# Substitutions in a minibinder against the uS5 alanine N-acetyltransferase

The target is [ribosomal protein uS5]-alanine N-acetyltransferase from Pseudomonadota.

Target sequence: MSEPVRMRTPRLLIRLLDSEEAELLLRYRLDNRDHLRPWEPLRNTTHYTLEGCRQTIEAGLEASRSDRGFPFVMLTPDASEVVGTFTFANVVRGVFQACHLGYGIGRRHEGQGLMFEALDAAVRYAFGPLDFHRVMANYMPRNDRSGRLLERLGFEKEGYAKRYLKIDGLWEDHVLTAKIRSQG

Starting minibinder: MSLERLWEIFMRIVDAKMALDDILRNYVGDITKEERKEINKALNALRRLELRVSAKIEEEERRERRRRGGGQ

A model of the two together, with the target as the first chain:
């Protein structure tokens, strides 16, 4: 009863998890806790439990059905491991027709071009089946890897937000970027 | 109603929707299943309101274009 594959790339299957797959998410979160901590808000202990992962997945499935967000996972081709994640969040339709993109990749999968491979497909999906006009992505200035990745994907800097988010206990500046659907 | 006021209303609706959605995204383990259902009901209502106000903005933009074109 797995969720349908939404994107395929040479090395990845990309879809939502279902609630019976909470162990896959838990393994990813546990294995990458220290690796991801400097780049994300602090998490409470329920984030790192099987039940917490199940609840996260259930909330994500409901968000997807309600067109509020799409928390995709990047899976190995045999669907046995979560390689990374990316989420289209903060969906606003109509005159704005936009979302935010957040992403992360497991430590053992860095440096292999997998996040670019995934996000290239994700942007096409965002402008195609999801029909967005604008996809926004923000990164901390010292996160050079994300800055170069977004630039390579064609995102353009639109601004700078001082002390934008509290990351790992500190209020951190962010570079604001967006990619806009090509006209015509 | 003016485009400026319509955009102000639209953005307040979006802010409310994003605040509730943040609970489901980042605090889902800290609320009950019943509370999650109530938040989802509120989000569905906010989504409908967002779309309605968006349509009003589009109509007012068409009206302003007609006034400007008709005045030339």
């Amino acid at each position: 009863m797995s969720e349908p594959v939404r994107m395929r790339t040479p090395r990845l299957l990309i879809r939502l998890l279902d609630s019976e797959e909470a162990e896959l998410l838990l393994r990813y979160r546990l294995d990458n806790r220290d690796h991801l901590r400097p780049w994300e808000p602090l998490r409470n202990t329920t984030h790192y439990t099987l039940e917490g992962c199940r609840q996260t997945i259930e909330a994500g499935l409901e968000a997807s059905r309600s067109d509020r967000g799409f928390p995709f996972v990047m899976l190995t081709p045999d669907a046995s491991e979560v390689v990374g994640t990316f989420t289209f969040a903060n969906v606003v339709r109509g005159v704005f027709q936009a979302c935010h993109l957040g992403y992360g990749i497991g430590r053992r999968h860095e440096g292999q071009g997998l996040m670019f491979e995934a996000l290239d497909a994700a942007v096409r999906y965002a402008f195609g089946p999801l029909d967005f006009h604008r996809v926004m992505a923000n990164y901390m200035p010292r996160n050079d890897r994300s800055g170069r990745l977004l630039e390579r994907l064609g995102f353009e800097k639109e601004g700078y937000a001082k002390r934008y988010l509290k990351i790992d206990g500190l209020w951190e500046d962010h570079v604001l970027t967006a990619k806009i659907r090509s006209q015509g | 109603m003016s485009l400026e006021r319509l955009w102000e209303i639209f953005m307040r609706i979006v802010d409310a929707k994003m605040a509730l959605d943040d609970i489901l995204r980042n605090y889902v383990g800290d609320i009950t299943k019943e509370e999650r259902k109530e938040i989802n009901k509120a989000l569905n209502a906010l989504r409908r309101l967002e779309l309605r106000v968006s349509a009003k903005i589009e109509e007012e933009e068409r009206r302003e274009r007609r006034r400007r074109g008709g005045g030339q």

All structures and changes in binding described here are computed predictions, not measurements.

Trial 1. R36T, in the binder's second helix, is predicted to be neutral. Arginine forms a salt bridge with target E58, whereas the short threonine makes no lasting contact. The bridge therefore seems dispensable, and the starting design remains the running best.

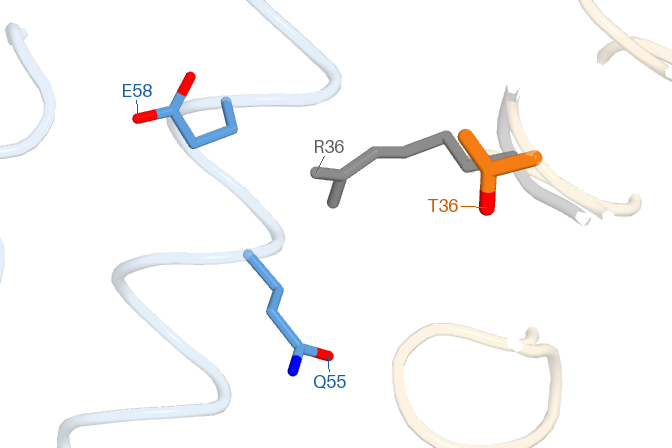
R36T beside target Q55 and E58, with the old side chain gray, the new one orange and target residues blue. The close-ups each come from a single predicted structure, whose polar contacts are dashed; some don't hold up in repeat predictions, and the text doesn't count them.

Trial 2. F10D+E50W+S54M is predicted to be damaging and is dropped. F10, on the first helix, lies against target V92, V95 and F96, while E50 and S54, on the second, hydrogen-bond to the backbone of that same target loop. The variant cannot be placed reliably. Putting a charge against hydrophobic residues and removing polar partners could both contribute.

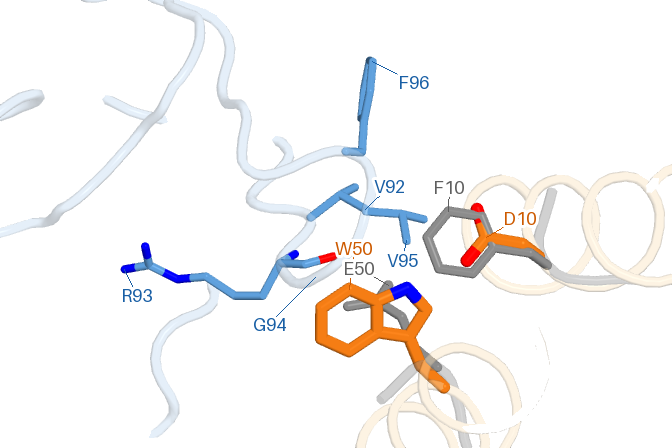
F10D and E50W overlaid on the earlier pose, with target V92 through F96.

Trial 3. W7M+L24E+L43D scores below the running best. Originally, W7 rests on target V95, L43 leans on target R68, and L24 grazes target A59 and R68. The new binding arrangement is uncertain. Lost hydrophobic contact is a plausible cause, but no single substitution can be blamed.

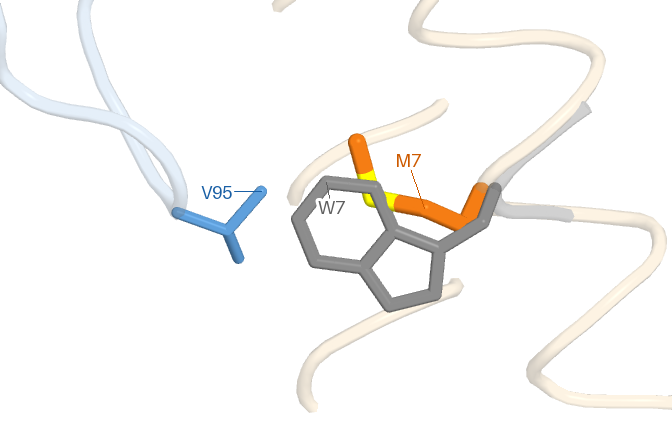
W7M overlaid on the earlier pose, beside target V95.

Trial 4. F10L+D21Y, both in the first helix, is expected to hurt and is set aside. It removes the ring that meets target V92, V95 and F96, along with the charge that pairs with target R68. Either loss could matter, and the model offers no dependable placement for the replacements.

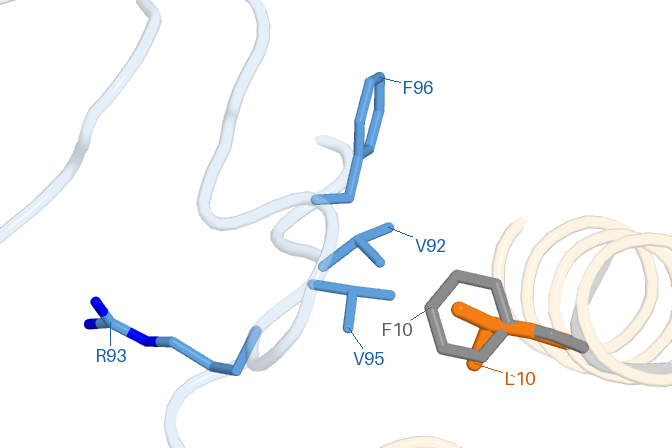
F10L overlaid on the earlier pose, with target V92, R93, V95 and F96.

Trial 5. E50Q is predicted to be beneficial and becomes the running best. Glutamine keeps glutamate's contact with target V92 and its hydrogen bond to the backbone of target R93, while binder L51 now settles against R93. A neutral amide may suit this spot because it is easier to shield from water than a carboxylate.

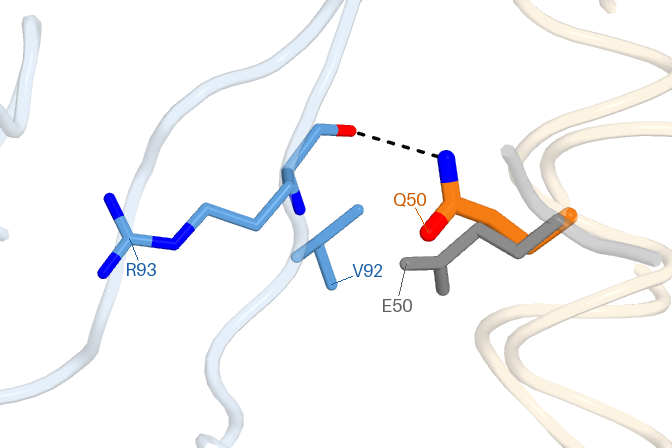
E50Q with target V92 and R93.

Trial 6. L51D is predicted to be strongly deleterious. The second-helix leucine rests against target R93, and with aspartate the binder has no well-defined placement. Although an acid might seem a natural partner for arginine, this position appears to favor nonpolar contact.

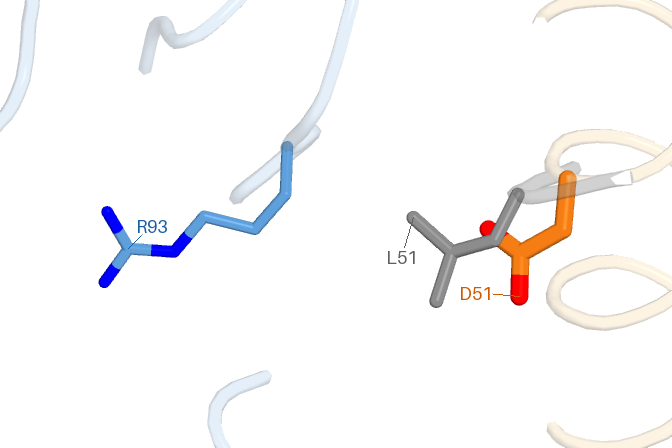
L51D beside target R93.

Trial 7. L43I scores below the running best. Leucine lies along target R68, but the isoleucine variant's contacts cannot be assigned reliably. Since the two are isomers, shape is a likely factor: isoleucine branches closer to the backbone and is less at home in a helix.

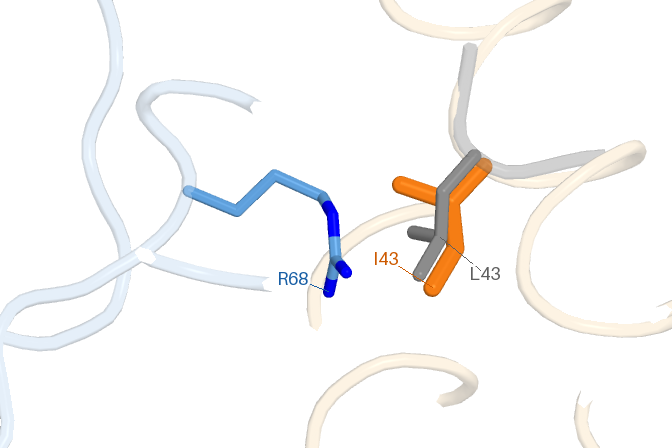
L43I beside target R68.

Trial 8. A19P+N44D is predicted to be advantageous, and both substitutions carry forward. On the second helix, N44 only brushes target S66 and R68, whereas D44 forms a salt bridge with R68. Binder R36 also gains contact with target A59 and a salt bridge to target E62. First-helix position 19 has no lasting contact either way, so the new charge is the likelier explanation, though it is not tested alone.

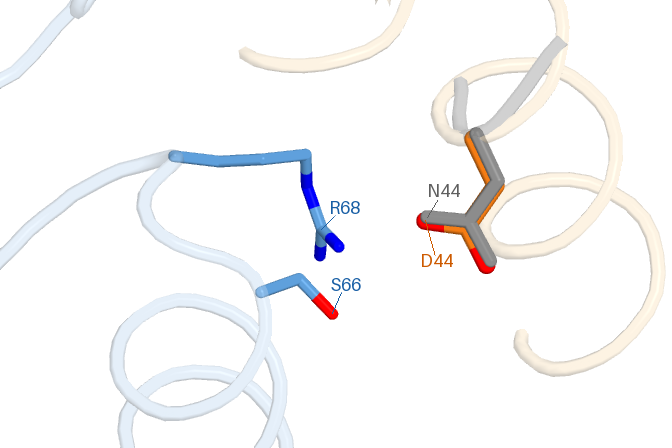
N44D with target S66 and R68.

Trial 9. D21H is expected to hurt badly. The first-helix aspartate forms a salt bridge with target R68, and the histidine variant finds no reliable position on the target. A bulkier, mostly neutral ring probably cannot stand in for a small acid here.

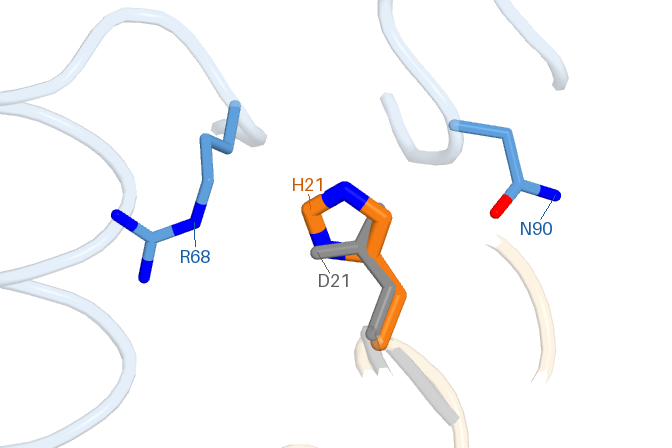
D21H overlaid on the earlier pose, with target R68 and N90.

Trial 10. K17L+L24Y+N40A is predicted to be deleterious. Position 17 loses its faint contact with target V91. Y24 engages more than leucine does, hydrogen-bonding to target E62 and the backbone of target A59. However, A40 gives up asparagine's hydrogen bonds to target E62 and R68, and binder R36 loses contacts, including its bridge to target E58. These losses may outweigh the tyrosine's gains.

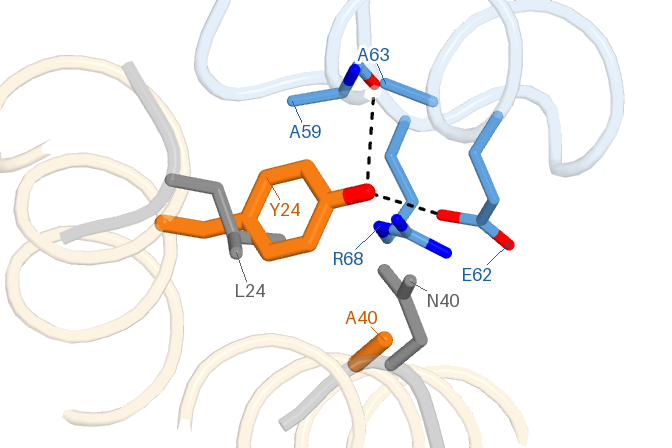
L24Y and N40A with target A59, E62, A63 and R68.

Trial 11. L51F scores far below the running best. Phenylalanine still meets target R93, but binder Q50 loses its contact with target V92, and binder S54 its hydrogen bond to the backbone of target V95. The larger ring may push its neighbors away from this loop.

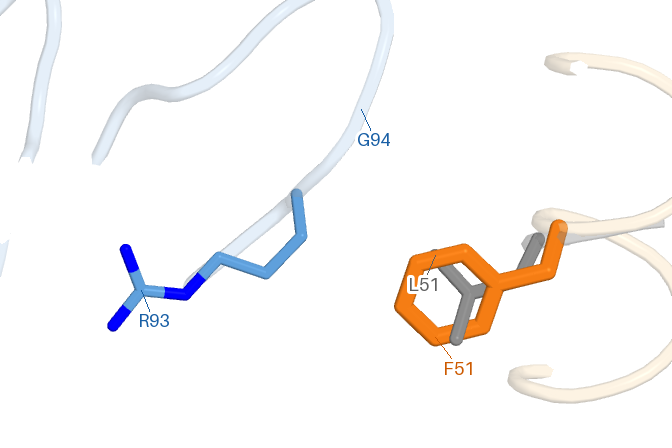
L51F with target R93 and G94.

Trial 12. R47V, in the second helix, is predicted to be tolerated, leaving the running best unchanged. A salt bridge to target D67 gives way to a glancing contact with target R68. Binder K17 gains a hydrogen bond to the backbone of target V91, while binder R36 lets go of target A59 and E62. The D67 bridge appears replaceable.

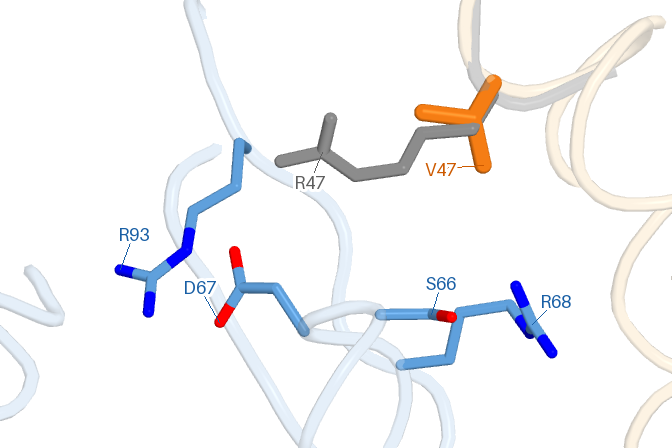
R47V with target S66, D67, R68 and R93.

Trial 13. R47Q is expected to help and is kept. Glutamine also forgoes the bridge to target D67, but it lies against target R68 and hydrogen-bonds to both R68 and the backbone of target S66. Binder R36 sheds the same contacts as with valine, which suggests that glutamine's reach and polar tip make the difference.

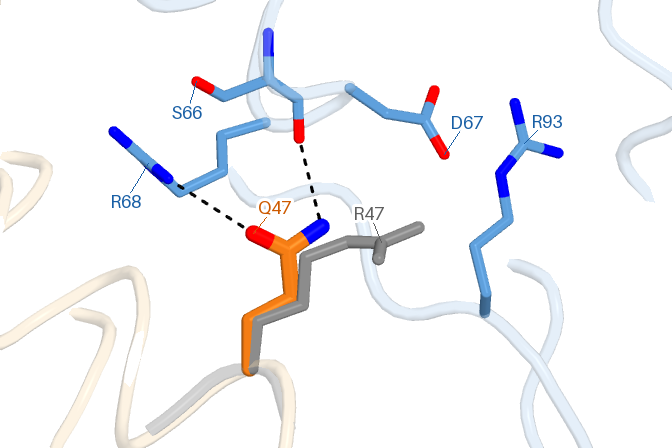
R47Q with target S66, D67, R68 and R93.

Trial 14. G29N+D30I+L51I is predicted to be damaging. In the binder's connecting loop, N29 adds hydrogen bonds to target N44 and T46, which glycine only skims. I30 still touches target N44 but loses aspartate's hydrogen bond to it. I51 no longer holds target R93, and binder V28 parts from target T56. The losses plausibly dominate, though their individual costs are unknown.

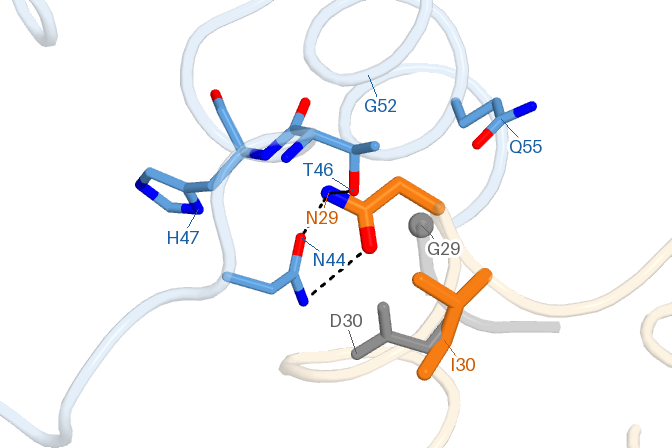
G29N and D30I with target N44, T46, H47, G52 and Q55.

Trial 15. D21R+L51F scores far below the running best. The binder adopts a different pose: position 21 leaves its light contacts with target R68 and N90 for target E23 and L50, and position 51 loses target R93. Repulsion between the new arginine and R68 is possible, but L51F alone already carries a large predicted penalty.

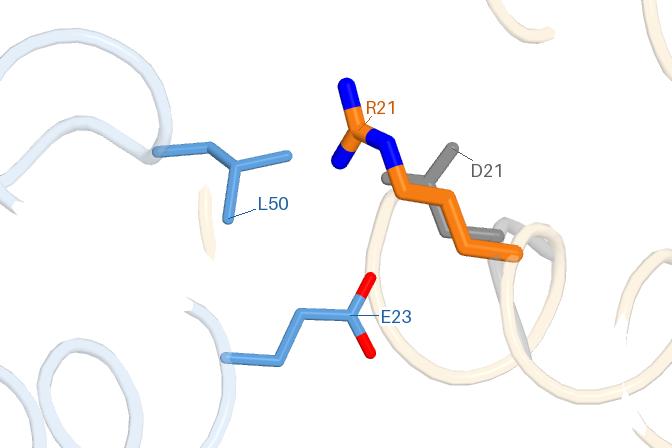
D21R with target E23 and L50, the old binder overlaid on the new pose.

Trial 16. M11W+G29A+E61A is predicted to be beneficial and is adopted. On the first helix, W11 reaches target F96, where methionine has no lasting contact. In the loop, A29 turns glycine's faint contacts into a fit against target T46 and G52, with a hydrogen bond from its own backbone to T46. Binder N26 and D30 add hydrogen bonds to target R43 and T46, respectively. Position 61 stays off the interface. Either improved patch could explain the gain.

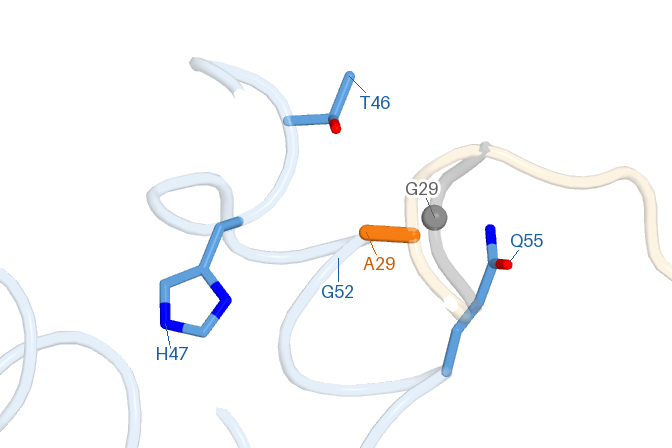
G29A with target T46, H47, G52 and Q55.

The overall best design carries M11W+A19P+G29A+N44D+R47Q+E50Q+E61A. It scores far above the starting design, and its interface is predicted with confidence.

Final sequence: MSLERLWEIFWRIVDAKMPLDDILRNYVADITKEERKEINKALDALQRLQLRVSAKIEEEARRERRRRGGGQ

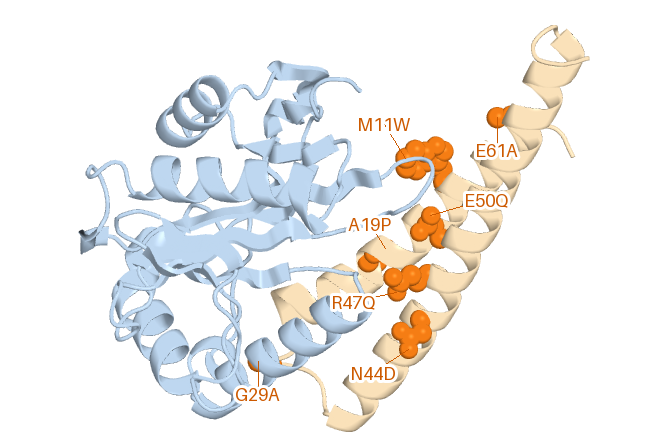
The final complex, with the target pale blue, the binder pale orange and side chains that differ from the start as orange spheres.

The predictions favor hydrophobic cover for target V92, V95 and F96, supplied by binder W7, F10, W11, V14 and I57. Beside these, Q50 and S54 provide neutral hydrogen-bond partners for that loop's backbone. Binder position 51 favors leucine against target R93, with aspartate and phenylalanine each faring much worse.

Around target R68, the preferred binder residues are small acids at 21 and 44, amides at 40 and 47, and leucine rather than isoleucine at 43. D21 seems worth keeping even though its salt bridge does not persist in the final model. Near target R43, N44 and T46, the best design uses polar N26 and D30 with a small alanine at 29, while its V28 rests on the neighboring target helix.

The salt bridges to target E58 and D67 look optional. The predictions argue against swapping hydrophobic interface residues for acids, adding bulk at binder positions 21 or 51, and gaining new contacts at the expense of established hydrogen bonds.